The starting design is a 121-residue nanobody against a KTSC domain-containing protein from Lentilactobacillus senioris, and it has no well-defined position on that target. All structures and binding outcomes here are computed, and none is measured.

Target: MKLGGTQMKLIAINALNKHLKSFWKRPNDQRITLLTFKKDRSLTVVGIENTITIIETGYRHQTYSELTIAEAKHQFKHSFATEFPRSHNVYFEQYKKN

Starting nanobody: QVQLVESGGGSVQAGGSLRLSCAASGYTSSNFTMAWFRQAPGKGDERVAVIDTDTGVTNYADSVKGRFTISQDNAKNTVYLQMNSLKPEDTALYYCASGLFFSRREDADNWGQGTQVTVSS

In silico complex, binder last:
């Protein structure tokens, strides 16, 4: 995790769902990073050219590459349940092209 | 500011290989995207490969997929473009660029001067 994480905001799961809905609609050239409150586990979602990569860092250390949007939605749900099982809030960071 | 220096260009026969390097220097702690672009005679810029240097995630233009590989050595602040099975159509001036996220030249923060690749039949 880079020092740019000082711009991360603690948000509730409902706010996260809104950002994810927007991400799934247009994933190109965007990155979302989530951290647990303790910042010991993370989930990163990277969109490039309508393919999506999901990176788990915590209980699992798995990378799921070249996902379609449908595949990424399914994988994200599983990955989030695994890495953030008790989270009511997450640290959130998003980079995107304007 | 960031300076990007490309190297490794040259002339090669069709079917051959080259490896380009892009060394970054200066302060770049917030930039995490490096990309290779090329400009062929009479054409606009094409982004051929991109890497998120924090995560290692890559993507390629359809025209080079399977033949070109972008990689990185973060200890040296350097990205590479391995170009295999080169074709005359790959002849271009190759530039590296850096920034946060960008698809086009004008959205990048920094550019190198470029290195010429010439592929003869």
């Amino acid at each position: 995790m880079k020092l740019g994480g000082t711009q991360m905001k603690l948000i509730a799961i409902n706010a996260l769902n809104k950002h994810l809905k927007s991400f799934w609609k247009r994933p190109n050239d965007q990155r979302i990073t989530l951290l647990t409150f303790k910042k010991d586990r993370s989930l990163t979602v990277v969109g490039i050219e309508n393919t999506i990569t999901i990176i788990e860092t915590g209980y699992r250390h798995q990378t799921y590459s070249e996902l379609t949007i449908a595949e990424a939605k399914h994988q994200f749900k599983h990955s989030f349940a695994t890495e953030f099982p008790r989270s009511h809030n997450v640290y959130f960071e998003q980079y995107k092209k304007n | 500011q960031v300076q990007l220096v490309e190297s490794g260009g040259g002339s090669v026969q069709a079917g051959g290989s080259l490896r380009l390097s892009c060394a970054a220097s200066g302060y770049t702690s917030s930039n995490f995207t490096m990309a290779w672009f090329r400009q062929a005679p009479g054409k606009g810029d094409e982004r051929v490969a991109v890497i998120d240097t924090d995560t290692g995630v890559t993507n390629y233009a359809d025209s080079v997929k399977g033949r070109f590989t972008i990689s990185q050595d973060n200890a040296k602040n350097t990205v590479y473009l391995q170009m295999n099975s080169l074709k005359p159509e790959d002849t271009a001036l190759y530039y590296c660029a850096s920034g946060l996220f960008f698809s086009r030249r004008e959205d990048a923060d920094n550019w190198g001067q470029g290195t010429q690749v010439t592929v003869s039949s």

Numbering runs sequentially along each chain, without an antibody scheme. Every swap is in the nanobody, and each mutant is compared with the parent, the best design so far.

## Mutant 1: CDR2

The swaps are aspartate 52 to tyrosine and asparagine 59 to lysine, at positions with no reliable contacts. The mutant ranks worse and is dropped. Its placement is uncertain too, so contacts cannot explain why.

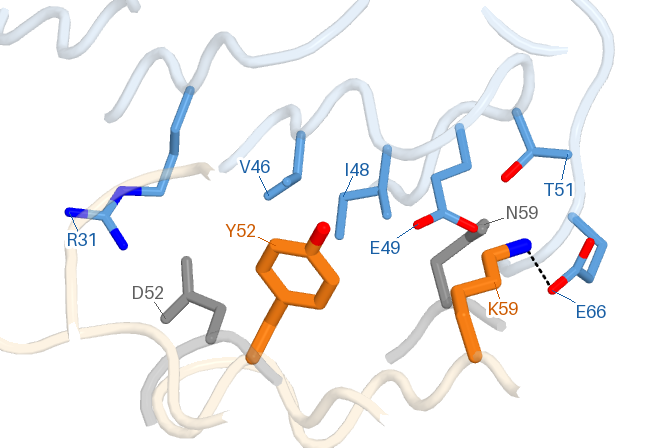
Aspartate 52 to tyrosine and asparagine 59 to lysine near target Arg31, Ile48 and Glu49, with old side chains gray, new ones orange and target residues blue. Only one of the repeated predictions is pictured each time, with dashes for its possible hydrogen bonds; the text follows the consensus of the predictions, so the two can differ.

## Mutant 2: CDR1 and CDR3

Here phenylalanine 32 to tyrosine joins serine 103 to glutamate, with neither old residue dependably placed. The pair is predicted to weaken binding. The added hydroxyl and negative charge bring no settled pose.

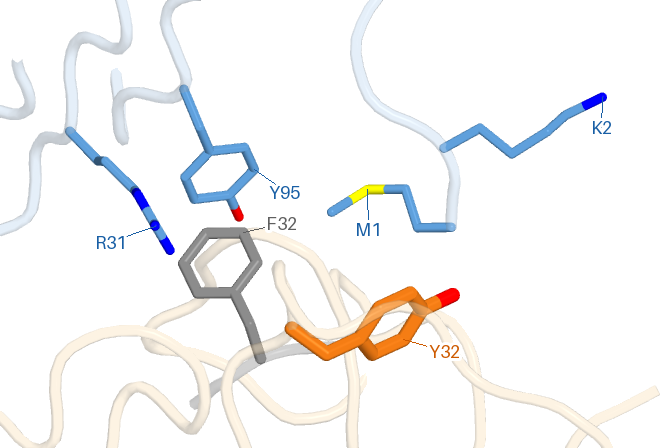
Phenylalanine 32 to tyrosine, with target Lys2, Arg31 and Tyr95.

## Mutant 3: CDR1 and CDR2

Serine 30 to aspartate accompanies aspartate 52 to tyrosine, again without known contacts. The result is computed to be unfavorable, and the pose stays unresolved. Tyr52 is shared with mutant 1, which makes it a suspect.

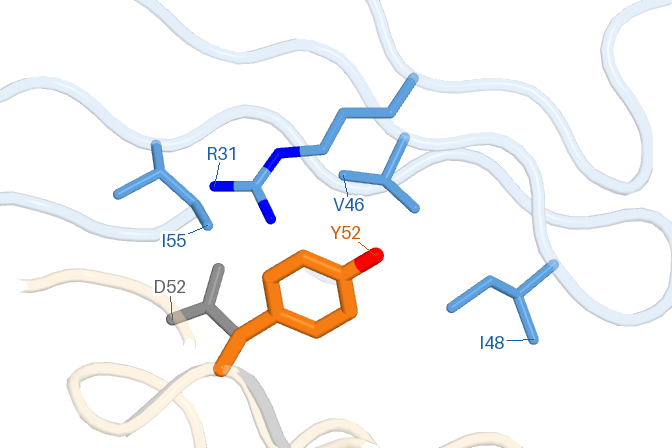
Aspartate 52 to tyrosine near target Arg31, Val46 and Ile48, with the old binder overlaid on the new pose.

## Mutant 4: CDR2 and CDR3

Aspartate 54 to glutamate lengthens an acid, and phenylalanine 101 to glycine removes a ring. Neither original has an established partner. The ranking hardly moves, so the parent stays. With both designs unplaced, this says little about either position.

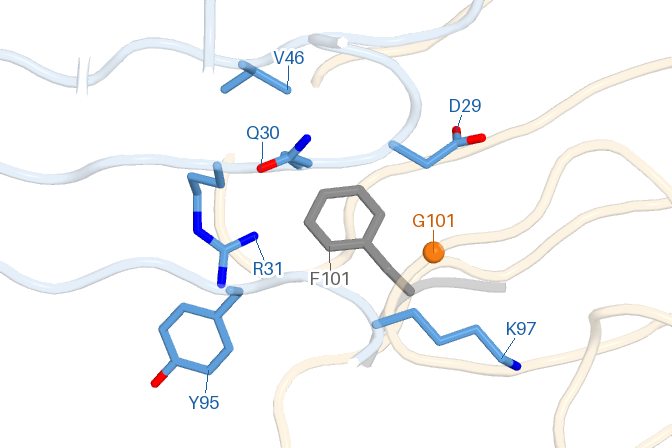
Phenylalanine 101 to glycine, with target Asp29, Gln30, Arg31 and Tyr95.

## Mutant 5: CDR1

Asparagine 31 to glycine and phenylalanine 32 to tryptophan alter neighbors with no clear contacts. This mutant ranks worse, and it offers no trustworthy interface from which to read a cause.

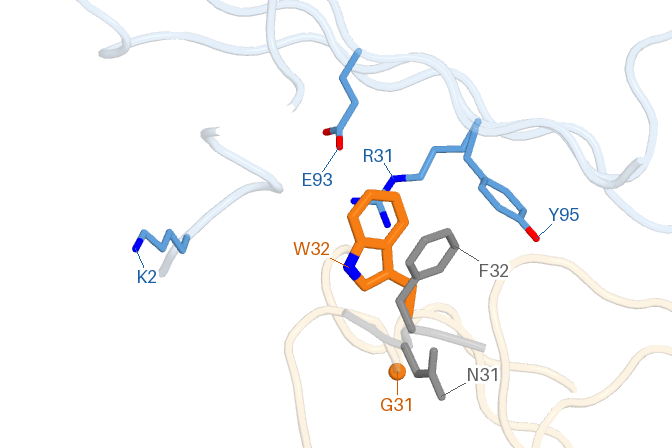
Asparagine 31 to glycine and phenylalanine 32 to tryptophan, with target Lys2, Arg31 and Tyr95.

## Mutant 6: CDR1 and CDR2

Phenylalanine 32 to isoleucine comes with asparagine 59 to aspartate, both at sites without assignable partners. Predicted binding weakens, for reasons the uncertain pose leaves open. The starting design remains the parent.

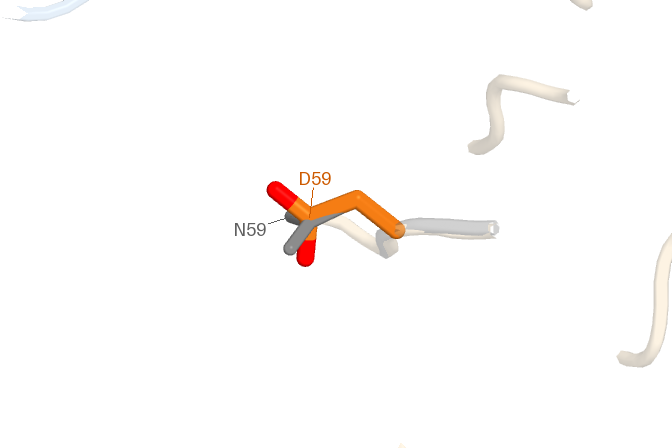
Asparagine 59 to aspartate, with the old binder overlaid on the new pose and no target residue close enough to draw.

## Mutant 7: CDR2 and CDR3

The swaps are threonine 55 to valine and phenylalanine 101 to tyrosine, neither old residue having a definite contact. The mutant ranks far better and becomes the parent.

A clear pose appears. Val55 rests against target Arg31 and Ile55, while Tyr101 lies against target Asp29, Gln30, Arg31, Ile48 and Tyr95. Valine trades a hydroxyl for a methyl, which plausibly suits isoleucine and the hydrocarbon stem of arginine. Tyrosine offers a ring with a polar tip to a patch of mixed polarity. The credit cannot be divided between them.

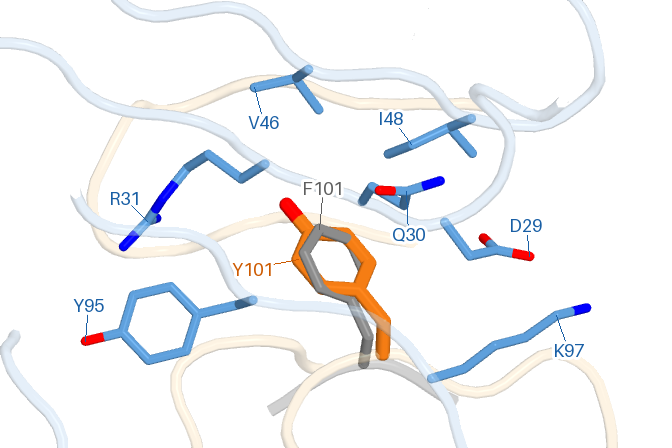
Phenylalanine 101 to tyrosine among target Asp29, Gln30, Arg31, Ile48 and Tyr95.

## Mutant 8: CDR3

Leucine 100 to isoleucine is paired with serine 103 to lysine. Leu100 leans on target Tyr95, and Ser103 only grazes target Asp29 and Lys97. The pair is predicted to strengthen binding, and both swaps carry forward.

Ile100 keeps the Tyr95 contact, while Lys103 forms a salt bridge with target Glu49. That charge pair is the likelier source of the gain, though neither swap is tested alone.

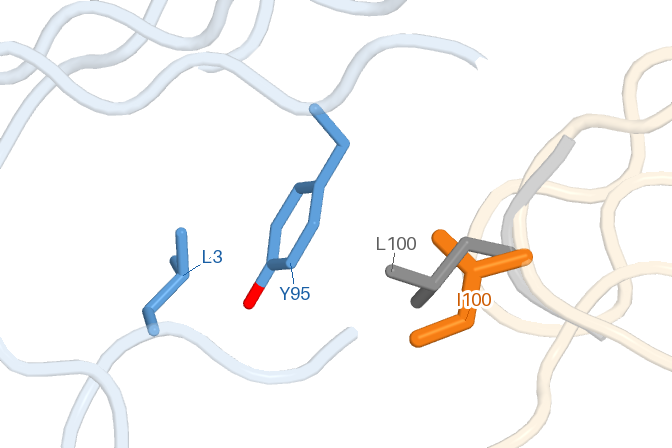
Leucine 100 to isoleucine, with target Leu3 and Tyr95.

## Mutant 9: CDR1

Serine 30 to aspartate goes in with phenylalanine 32 to proline. Ser30 has no lasting contact, whereas Phe32 meets target Arg31 and Tyr95. The combination is computed to be favorable and becomes the parent.

Asp30 brushes target Lys2 and Tyr95, and Pro32 keeps only Tyr95. Elsewhere, nanobody Asp52 now packs against target Arg31, and Ile100 reaches target Lys96. Proline may stiffen the loop and make room around Arg31, while aspartate may suit the nearby positive charge.

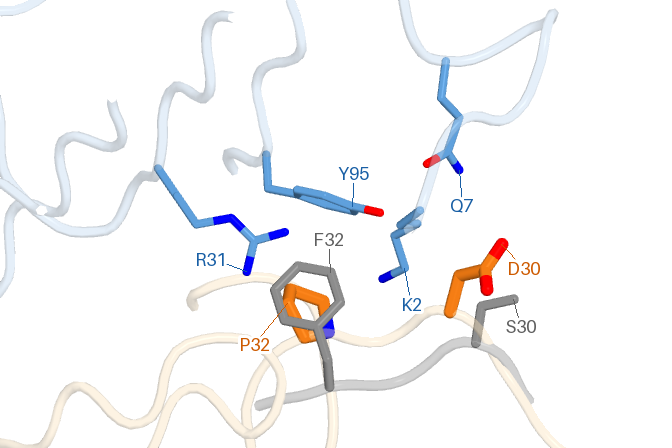
Serine 30 to aspartate and phenylalanine 32 to proline, with target Lys2, Arg31 and Tyr95.

## Mutant 10: CDR3

Tyrosine 101 to phenylalanine and lysine 103 to serine restore the starting residues. Tyr101 covers target Asp29, Gln30, Arg31, Val46, Ile48 and Tyr95, and Lys103 pairs with target Glu49. The mutant ranks far worse and is discarded.

Phe101 loses Val46 and Ile48, Ser103 merely skims target Asp29, and nanobody Val50 comes off Ile48. Losing the hydroxyl and the salt bridge together probably loosens this side of the interface.

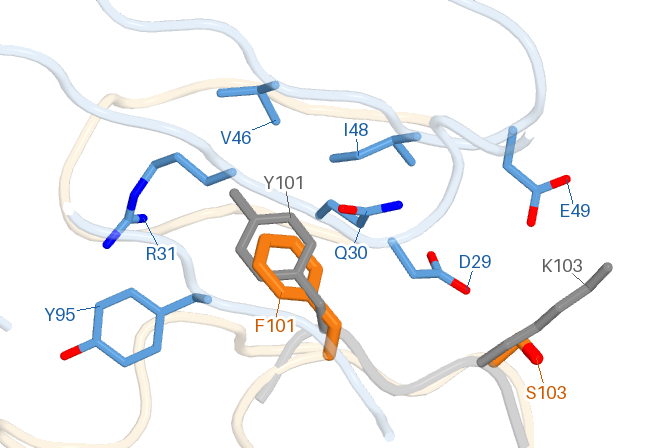
Tyrosine 101 to phenylalanine and lysine 103 to serine, with target Asp29, Val46, Ile48 and Glu49.

## Mutant 11: CDR1 and CDR3

Aspartate 30 to leucine changes a light contact with target Lys2 and Tyr95, and tyrosine 101 to valine changes the ring spanning target Asp29, Ile48 and Tyr95. Predicted binding weakens sharply, and the defined pose is gone. Valine is probably too short to cover that patch, although Leu30 may contribute.

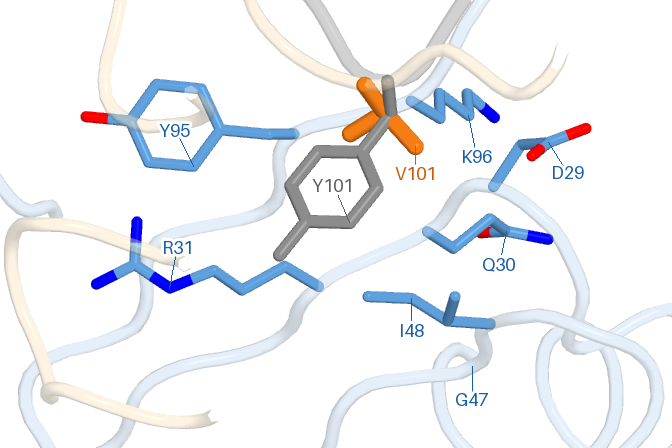
Tyrosine 101 to valine, with target Asp29, Arg31, Ile48 and Tyr95.

## Mutant 12: CDR1 and CDR2

The swaps are proline 32 to isoleucine and aspartate 52 to tyrosine. Pro32 sits against target Tyr95, and Asp52 makes a salt bridge with target Arg31. The outcome is computed to be strongly unfavorable, with no reliable pose. Bulky, neutral tyrosine cannot replace that charge pair, but both new residues also appear in earlier losing mutants, so either could be responsible.

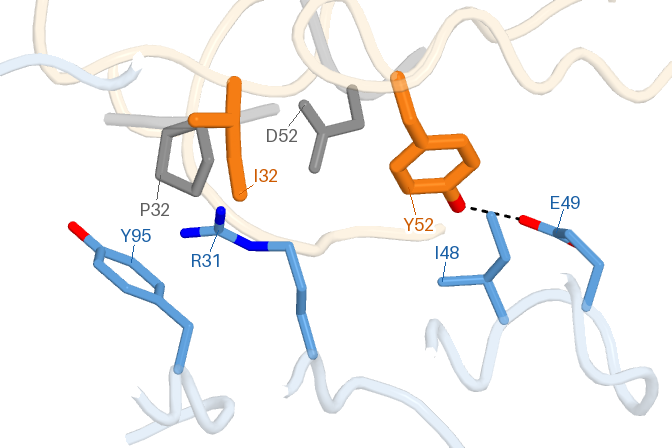
Proline 32 to isoleucine and aspartate 52 to tyrosine, with target Arg31, Ile48 and Tyr95.

## Mutant 13: CDR2

Aspartate 52 to valine comes with aspartate 54 to threonine. Both aspartates form salt bridges with target Arg31, and Asp54 also pairs with target Lys2. This mutant ranks far worse and no longer settles on the target. The replacements are similar in size to aspartate, so lost negative charge is the likely cause.

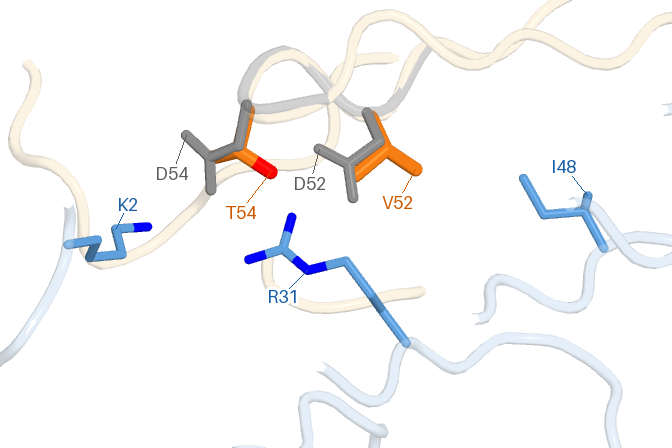
Aspartate 52 to valine and aspartate 54 to threonine near target Lys2 and Arg31, with the mutant overlaid on the parent's pose.

## Mutant 14: CDR3

Isoleucine 100 to valine accompanies tyrosine 101 to arginine. Ile100 touches target Tyr95 and Lys96, and Tyr101 fills the patch around target Arg31 and Ile48. A large loss of binding is predicted, and the placement becomes uncertain. Arginine removes the ring and brings positive charge near Arg31, which seems more disruptive than trimming isoleucine.

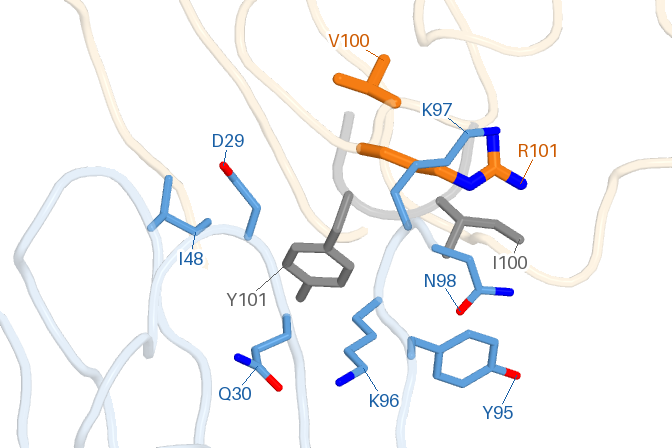
Isoleucine 100 to valine and tyrosine 101 to arginine near target Asp29, Tyr95 and Lys96, with the mutant overlaid on the parent's pose.

## Mutant 15: CDR3

Isoleucine 100 to valine now comes with aspartate 107 to serine. Ile100 contacts target Tyr95 and Lys96, and Asp107 has a backbone hydrogen bond with target Lys97. The mutant ranks about level with the parent, which is kept.

Val100 and Ser107 preserve those contacts, so the bond probably does not need the acidic side chain. Since Val100 is tolerated here, Arg101 looks like the main problem in mutant 14.

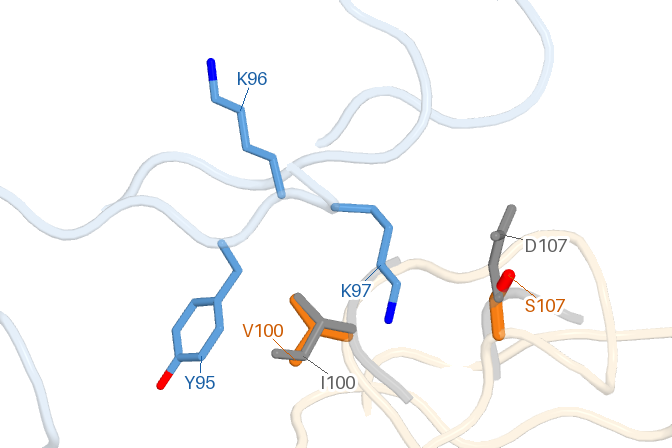
Isoleucine 100 to valine and aspartate 107 to serine, with target Tyr95, Lys96 and Lys97.

## Mutant 16: CDR1 and CDR2

Aspartate 30 to glycine joins aspartate 54 to tyrosine. Asp30 grazes target Lys2 and Tyr95, while Asp54 pairs with target Lys2 and Arg31. The swaps are computed to be very unfavorable, leaving no dependable pose. As in mutant 13, losing the charge at 54 probably matters, though it is never removed alone.

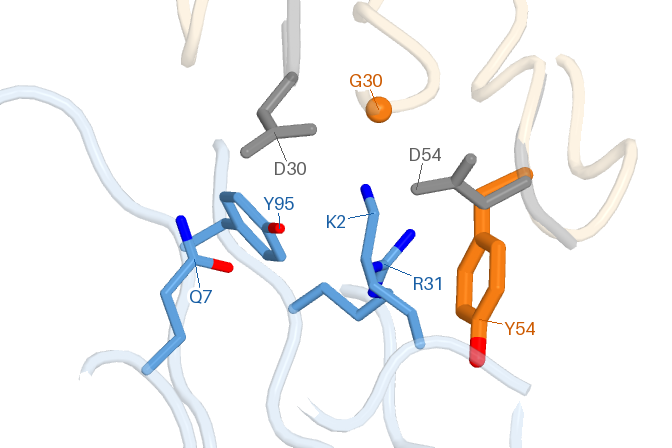
Aspartate 30 to glycine and aspartate 54 to tyrosine near target Lys2 and Arg31, with the mutant overlaid on the parent's pose.

## Mutant 17: CDR1 and CDR3

The swaps are aspartate 30 to arginine and isoleucine 100 to leucine. Asp30 lightly touches target Lys2 and Tyr95, and Ile100 rests on target Tyr95 and Lys96. The mutant ranks worse and is dropped.

Arg30 brushes target Thr6 and Tyr95 but leaves Lys2. Leu100 keeps the old contacts and adds target Lys97. Charge reversal near Lys2 may explain the decline, but a poorer fit for leucine is also possible.

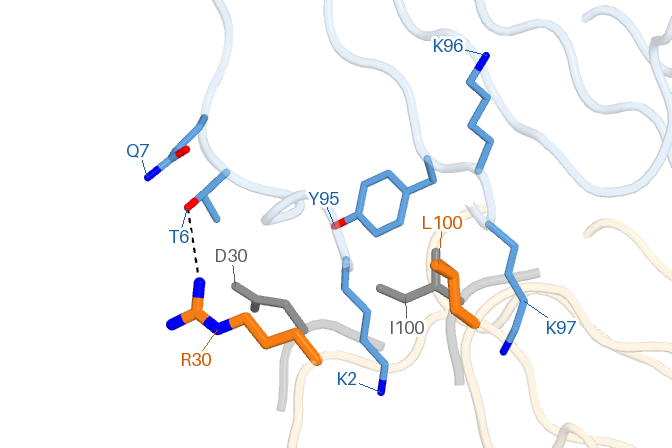
Aspartate 30 to arginine and isoleucine 100 to leucine, with target Lys2, Thr6, Tyr95 and Lys96.

## What this target wants

The best design is mutant 9, which ranks far better than the start and has a confidently predicted interface. It carries Asp30, Pro32, Val55, Ile100, Tyr101 and Lys103.

Final nanobody: QVQLVESGGGSVQAGGSLRLSCAASGYTSDNPTMAWFRQAPGKGDERVAVIDTDVGVTNYADSVKGRFTISQDNAKNTVYLQMNSLKPEDTALYYCASGIYFKRREDADNWGQGTQVTVSS

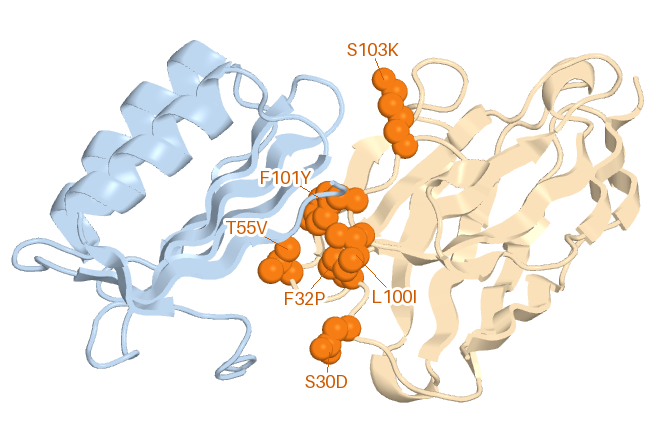
The final complex, with the target pale blue, the nanobody pale orange and side chains that differ from the start as orange spheres.

The predictions favor a hydrophobic center flanked by complementary charges. Nanobody Tyr101 spans the patch from target Asp29 to Ile48 and Tyr95. Valines at 50, 55 and 57 cover the target's strand residues Ile48, Ile55 and Val46, respectively. Against target Tyr95, proline suits position 32, and isoleucine or valine suits 100.

Around that center, the favored nanobody has aspartates at 52 and 54 facing target Arg31 and Lys2, and lysine at 103 facing target Glu49. Its framework Arg47 pairs with target Asp29 and Glu49, and its Asp109 with target Lys97, though neither is varied here.

The predictions argue against neutralizing 52 and 54, replacing Tyr101 with a small or positive residue, removing its hydroxyl along with Lys103, and possibly placing positive charge at 30. Because every mutant combines swaps, these preferences for single positions remain inferences.